The target is a CBS domain-containing protein from a Deltaproteobacteria bacterium.

Target sequence: MKANRTLRVRDCMSIDPMTVGPKDSLQNVINLLRRRDVRSVPVLEKGRLIGIVTDRDVREVAPAYPLFRHEDEIRRYTEKLTVTAAMTADPMTIAADAPLVEAAKILETYRISSLPVVDHSGKLVGMLSVTDLLRVFVERT

Starting binder, a 65-residue minibinder: MSEEEEERRRRTVRRFRRMMMELNKEYGIPKEEAEKRYKKVFEILKDDVELMHVLVKLYERLKRR

This is the structural model for those sequences.
């Protein structure tokens, strides 16, 4: 039987994720969360993954942001807030070559919705969400 | 002891199949094609009940929202 193949994180991950820097306005994160259908945004500083900002993180520092529809309302509300104010530093990551079951266990055990994916040098190469993981089994036959 | 583990395996596989049929339906896949796709996925994963179990738990968590 030849069907027993190990799936890897890179087989399921979203590549080239949109990212922000630590000194960026929180508006950049809000725009990404609303426009890209993602639940989290990785934070890079000089090419290094230093944090992650989730929809929940944003609501903790700017609780009214989901009510606004227009960019200028969002900007006015968040203009003094930076990514650093909301981010979770030193997030959990997973290697792109890791078995998919390992990533699934992390997502379930720590009850998180997405996981930054890194290569052997620690460089961000993708993001893996619960929805990405499940979509693989419908789109791959 | 082994009987209890076998029953747990059967329940996990049944829940995984249900999950797969529900996911395919959500993506607009007709029932007959969904069954064909499930069988292909099951052949890949049949020896990895642990992965099936975790996927079902993640799906159920997502669905409760």
């Amino acid at each position: 039987m030849k069907a027993n193949r190990t799936l890897r994180v890179r087989d399921c991950m979203s590549i080239d994720p949109m990212t922000v820097g630590p000194k960026d306005s929180l508006q950049n994160v809000i725009n990404l969360l609303r426009r890209r259908d993602v639940r989290s945004v990785p934070v890079l500083e000089k090419g290094r993954l230093i944090g992650i900002v989730t929809d929940r993180d944003v609501r903790e520092v700017a609780p009214a942001y989901p009510l606004f529809r227009h960019e200028d309302e969002i900007r006015r509300y968040t203009e003094k807030l930076t990514v650093t104010a909301a981010m979770t530093a030193d997030p959990m990551t997973i290697a792109a070559d890791a078995p998919l079951v390992e990533a699934a266990k992390i997502l379930e055990t720590y009850r998180i919705s997405s996981l930054p994916v890194v290569d052997h040098s620690g460089k961000l190469v993708g993001m893996l969400s619960v929805t990405d993981l499940l979509r693989v089994f419908v789109e791959r036959t | 002891m082994s009987e209890e583990e076998e029953e747990r395996r059967r329940r996990t596989v049944r829940r995984f199949r249900r999950m797969m049929m529900e996911l395919n339906k959500e993506y607009g896949i007709p029932k007959e094609e969904a069954e064909k796709r499930y069988k292909k996925v099951f052949e890949i994963l049949k020896d990895d009940v642990e992965l099936m179990h975790v996927l079902v738990k993640l799906y159920e968590r997502l669905k409760r929202r």

The structures and binding effects that follow are computed estimates, and it would take experiments to confirm them.

We begin with L58->Y, in the binder's third helix, where the leucine nestles among target residues A104, L107, E108 and V130. The complex with this substitution is likely far looser than with the running best, for now the starting binder. No reliable bound arrangement emerges. The pocket is probably too snug for an aromatic ring with a polar tip.

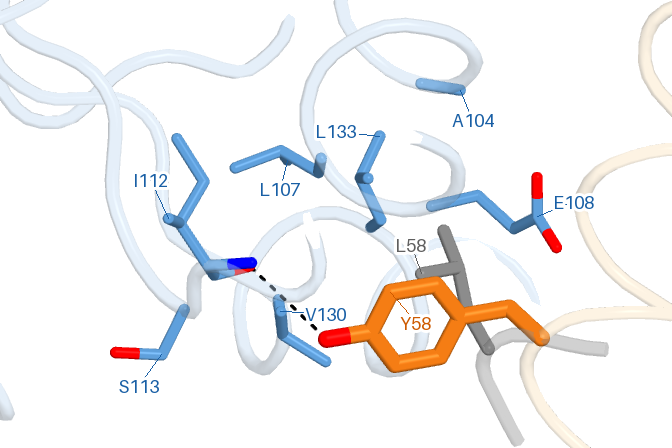
L58->Y beside target A104, L107, E108 and V130, with the old side chain in gray, the new one in orange and the target's residues in blue. Dashes in these pictures mark polar contacts in a single prediction; only those that persist from model to model count as bonds in the text.

One turn back along that helix is V54->D. The valine rests against the target's A104 and K105. For this design, predicted binding is much lower, and the model cannot place the binder with confidence. Aspartate might have paired with K105, but the cost of pressing a charge against the target's helix presumably dominates.

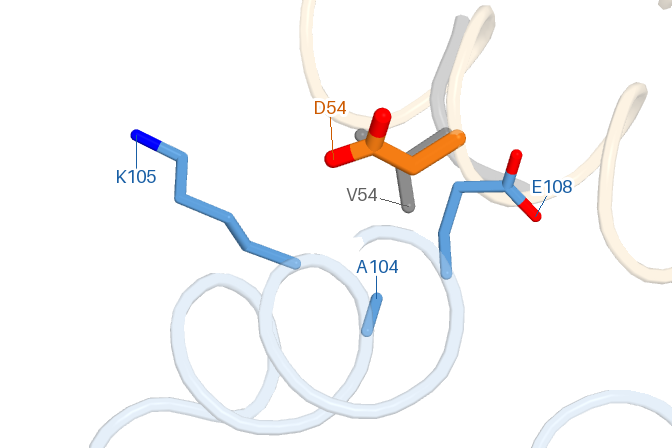
V54->D with target A104, K105 and E108.

Next is K46->W, in the binder's second helix, at a lysine that keeps no regular contact with the target. It would seem that this leaves predicted affinity about where it was. The tryptophan only grazes target M1. A large hydrophobic side chain apparently adds little when it has so little to lie against.

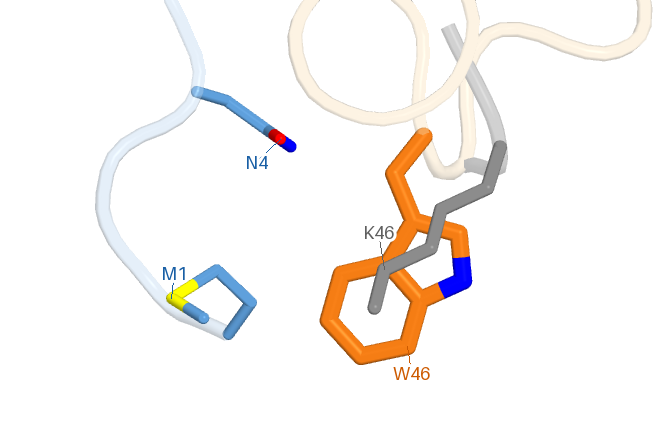
K46->W with target M1 and N4.

In the binder's first helix we have Y27->W, where the tyrosine lies against target R135 and V138. This variant is predicted to bind about as tightly as the running best. Tryptophan meets the same partners, which suggests that the site has room for a larger ring but offers no reward for it.

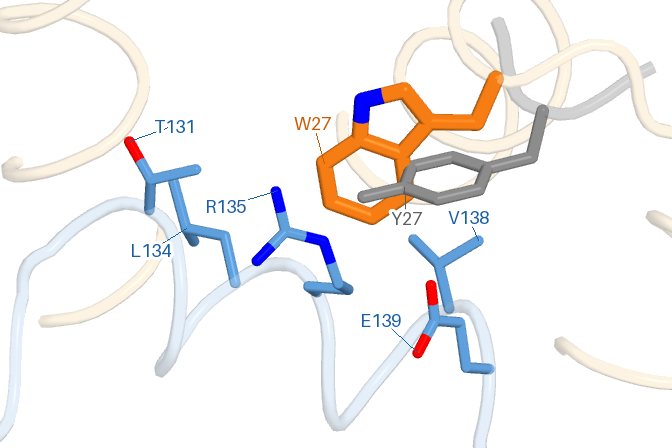
Y27->W with target L134, R135, V138 and E139.

Now L58->A, at the binder leucine surrounded by target A104, L107, E108 and V130. The modelled complex is far looser than with the running best, and there is no dependable bound structure to inspect. Alanine probably leaves the pocket largely empty. Taken with the tyrosine result, this points to a site that is particular about size in both directions.

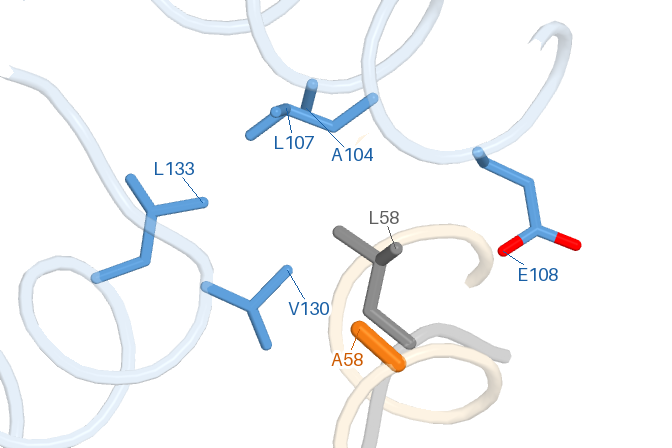
L58->A with target A104, L107, E108 and V130.

K40->H changes a lysine in the binder's second helix that leans on target T141. For this substitution, computed binding is steady. Histidine keeps the T141 contact, so this spot at the end of the target chain does not seem to require lysine's length or its full positive charge.

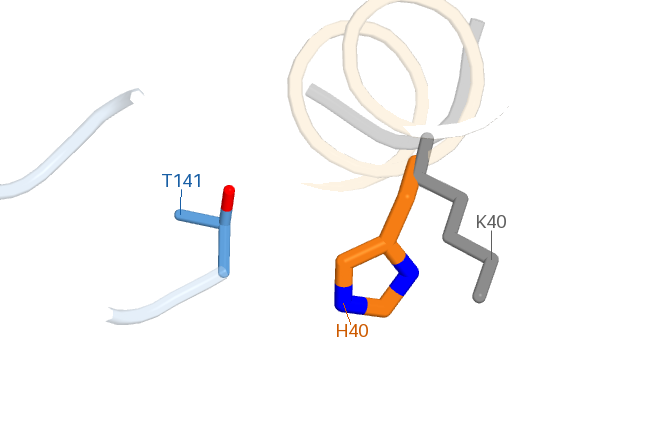
K40->H with target T141.

With L23->I, we alter a leucine in the binder's first helix that touches target V138. Affinity, as modelled, appears to stay where it was. Isoleucine still meets V138, while elsewhere binder I44 reaches target L7 and binder L51 reaches target L100. Either hydrophobic shape seems to serve, and the added contacts bring no evident benefit.

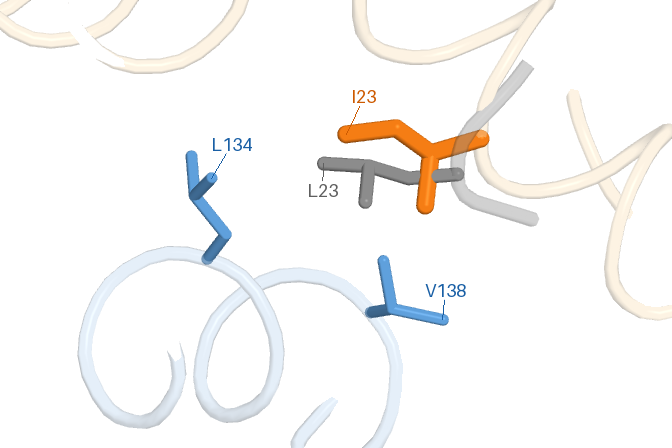
L23->I with target L134 and V138.

Next door is N24->S, at a binder asparagine that only brushes target V138. This variant is predicted to bind more tightly than the running best. Serine is just as marginal a contact, but binder I29, in the following loop, now settles on V138, and binder L51 meets target L100. The smaller side chain may let the loop draw closer, though that is an inference. The L100 contact is a doubtful explanation, since it also appeared in the previous design. S24 is carried forward into the new running best.

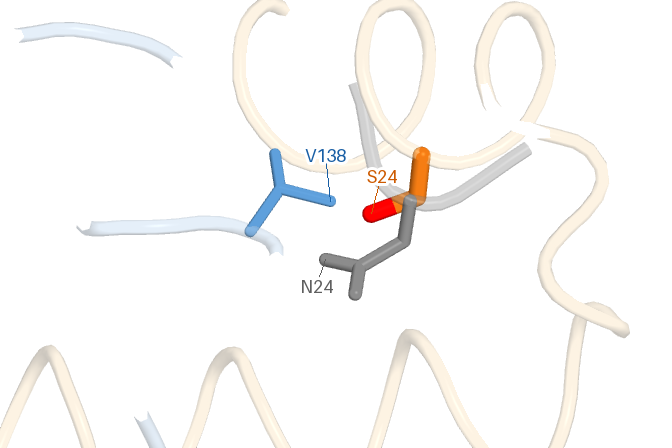
N24->S with target V138.

On that background comes V54->I, with the binder's valine now touching target A104, K105 and E108. The complex is likely looser than with the running best. Isoleucine keeps those partners, and binder M20 gains target V138, but binder L51 loses target L100. Perhaps one extra carbon is enough to nudge the helices apart where they approach closely.

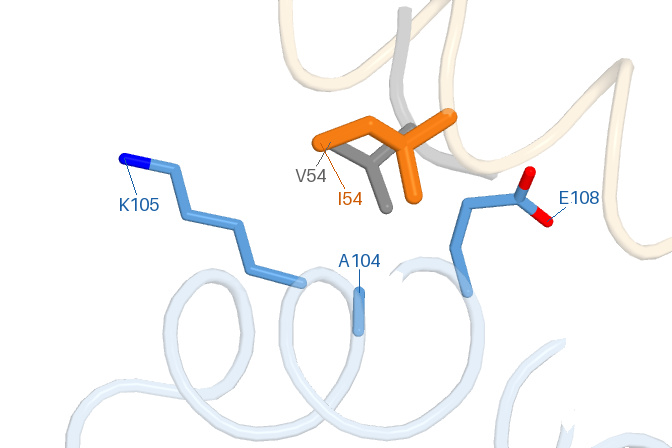
V54->I with target A104, K105 and E108.

M20->I replaces a methionine in the binder's first helix that lies on target F137. Here predicted binding holds steady. Isoleucine also lies on F137. Farther off, binder R37 loses target T141, and binder R61 moves away from the like charge of target R111. The ring of F137 seems content with either nonpolar neighbor.

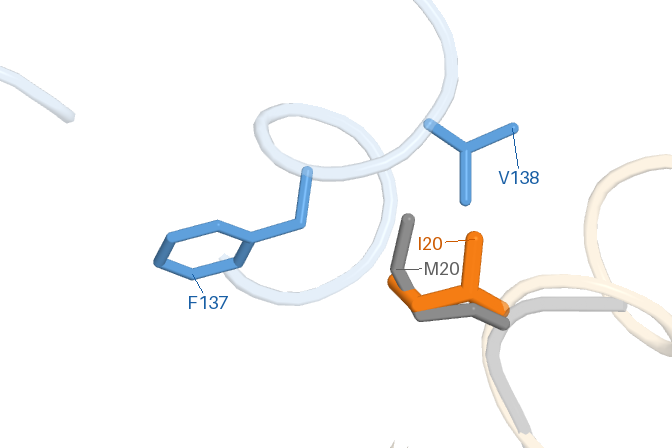
M20->I with target F137 and V138.

We turn to Y59->M, in the binder's third helix, where the tyrosine contacts target L134. It would seem that this leaves computed affinity far lower. Methionine still reaches L134, as binder L62 now does too, but the binder's first helix loses contacts: M19 with target L134, M20 with target F137 and Y27 with target R135. The damage may therefore be indirect, through a shift in how that helix sits.

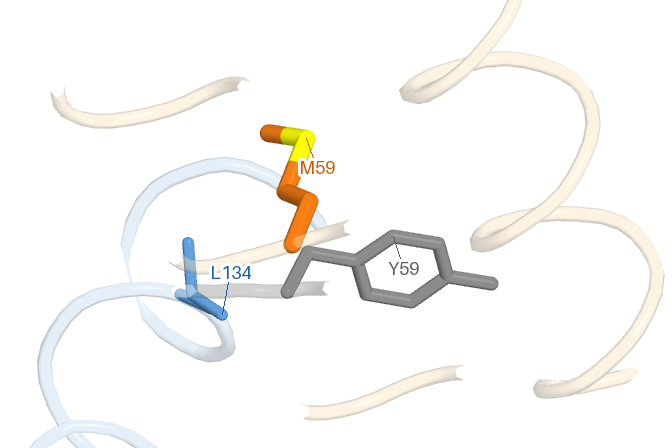
Y59->M with target L134.

Y27->V takes us back to the binder tyrosine lying on target R135 and V138. The variant is expected to bind about as tightly as the running best. Valine merely skims target V138 and E139. Since both tryptophan and valine are tolerated, the ring's packing here probably contributes little.

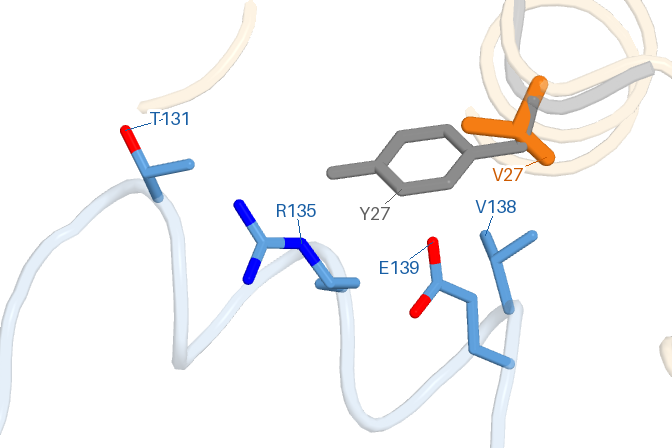
Y27->V with target R135, V138 and E139.

K57->G concerns a lysine in the binder's third helix that rests against target E108 and forms a salt bridge with it. The predicted complex is looser than with the running best. Glycine hardly reaches E108, and binder L51 slips off target L100. Losing the charge pair and its packing is a plausible cause, but glycine also tends to destabilize helices, and this design cannot separate those effects.

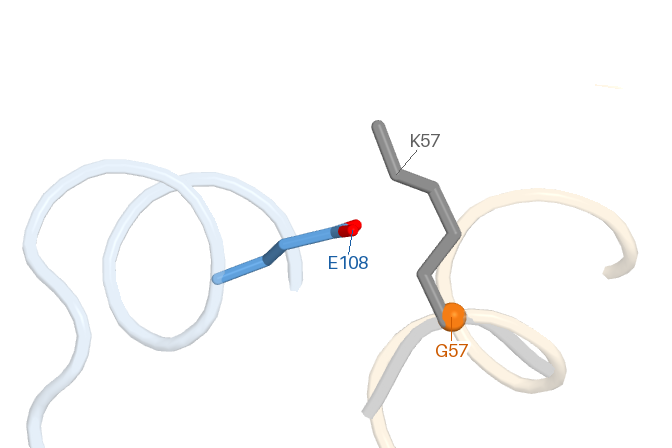
K57->G with target E108.

L58->A now comes up on the S24 background, again replacing the binder leucine held by target A104, L107, E108 and V130. For this design, computed binding is much lower. As before, no trustworthy bound arrangement is found. Whatever S24 contributes, it apparently cannot make up for an unfilled pocket.

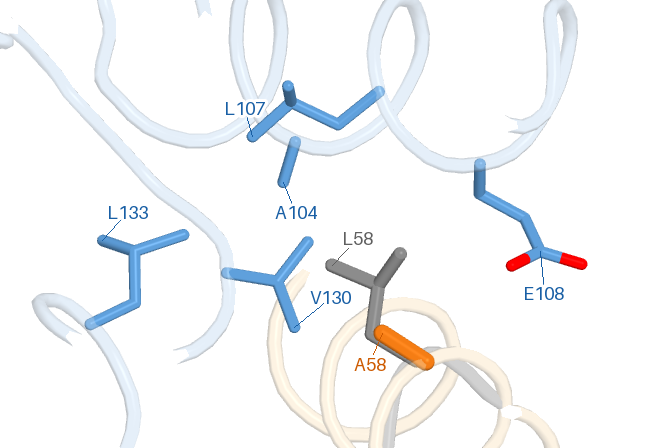
L58->A with target A104, L107, E108, V130 and L133.

Near the start of the binder's third helix is E50->N. The glutamate touches target V101 and K105, and forms a salt bridge with the latter. This substitution would seem to leave predicted affinity lower. Asparagine makes only glancing contact with V101, and binder L51 again loses target L100. Shorter and uncharged, it probably lacks both the reach and the attraction to hold K105.

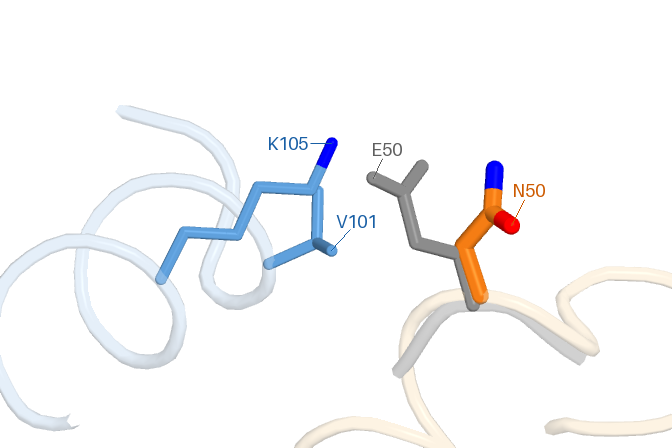
E50->N with target V101 and K105.

V54->T changes the binder valine that sits against target A104, K105 and E108. This variant is predicted to bind less tightly than the running best. Threonine keeps A104 and E108 but lets go of K105. It has nearly valine's shape, with a hydroxyl in place of a methyl, so polarity is the likely problem. Together with aspartate and isoleucine, it suggests a site suited to something both small and nonpolar.

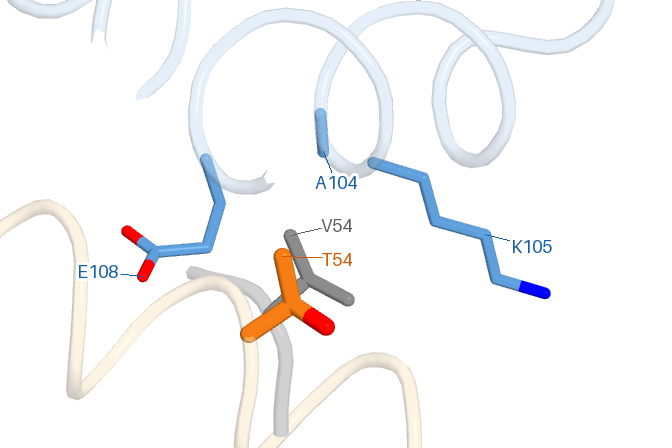
V54->T with target A104, K105 and E108.

Then we have Y59->Q, at the binder tyrosine that contacts target L134. The complex is likely no different in strength from the running best. Glutamine maintains the L134 contact, binder L62 picks up target V130, and the first helix keeps its contacts. So an aromatic ring does not appear essential here. Why glutamine preserves the arrangement when methionine does not is unclear from the contacts.

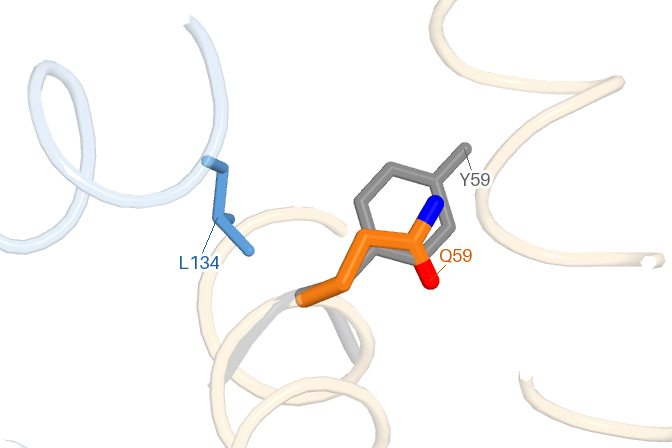
Y59->Q with target L134.

K40->E reverses the charge of the binder lysine that leans on target T141. For this substitution, predicted binding is higher. The glutamate itself has no lasting contact with the target. However, binder R37, one turn away, trades its hydrogen bond to the target backbone at V138 for bonds at V136 and F137. Binder E50 also stops packing against target K105, though their salt bridge remains.

A negative charge may help position R37, or suit the neighborhood of target R140, in a way that lysine and histidine do not. E40 joins S24 in the running best.

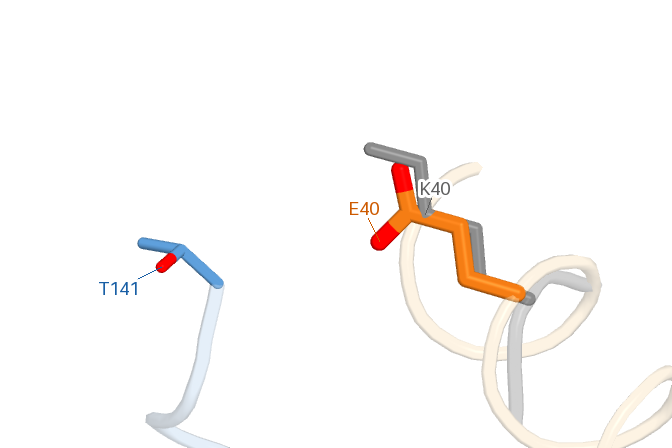
K40->E with target T141.

V41->A shortens a valine in the binder's second helix that sits on target F137. It would seem that this leaves modelled affinity lower. Alanine still touches F137, and binder E50 packs against target K105 again. But binder R37 gives up its bonds to the target backbone at V136 and F137, along with its packing on V138, and returns to bonding with the V138 backbone. Valine's bulk probably both covers the ring and helps keep R37 in place.

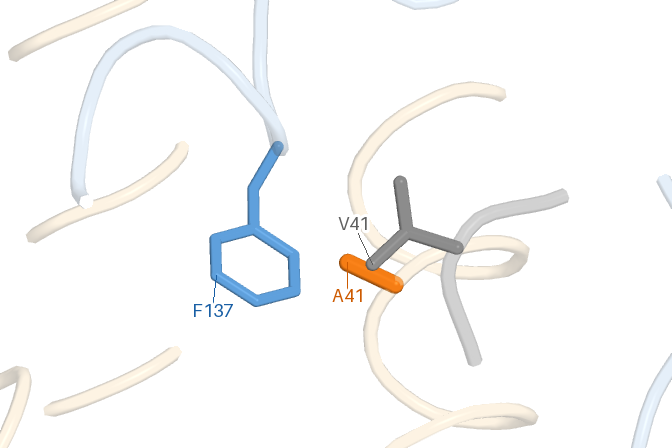
V41->A with target F137.

The best design overall therefore carries N24->S and K40->E, and it is predicted to bind far more tightly than the starting binder, with a confidently modelled interface.

Its sequence is: MSEEEEERRRRTVRRFRRMMMELSKEYGIPKEEAEKRYKEVFEILKDDVELMHVLVKLYERLKRR

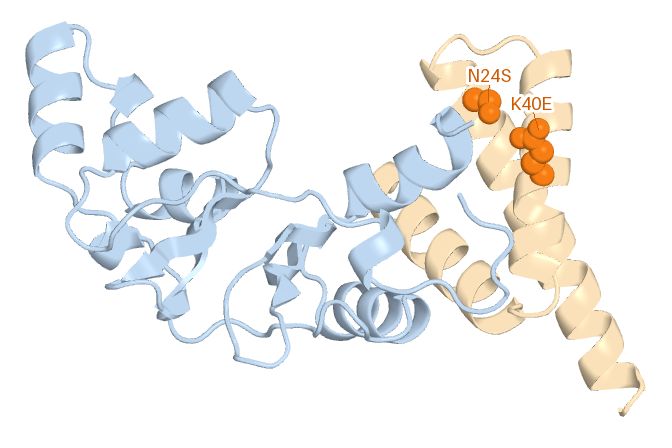
The whole final complex, with the target in pale blue, the binder in pale orange and the changed side chains, S24 and E40, as orange spheres.

So what does this target want from a binder? The predictions favor, above all, a close nonpolar fit from the binder's third helix: leucine at 58, in the pocket of target A104, L107, E108 and V130, and valine at 54, against target A104 and K105. Beside them, they favor glutamate at binder position 50 and lysine at 57, facing the opposite charges of target K105 and E108.

Around target L134, F137 and V138, they favor hydrophobic cover, with valine at binder position 41 and either tyrosine or glutamine at 59. Binder R37 and R61 hydrogen-bond to the target backbone, although neither was substituted to test its worth. The small serine at binder position 24 and the acidic glutamate at 40 are favored too, apparently for how they arrange their neighbors. Binder positions 20, 23, 27 and 46 accept the substitutions tried without a predicted gain.

The predictions argue against a much larger or smaller side chain at binder position 58, added bulk or polarity at 54, asparagine at 50, glycine at 57, alanine at 41 and methionine at 59.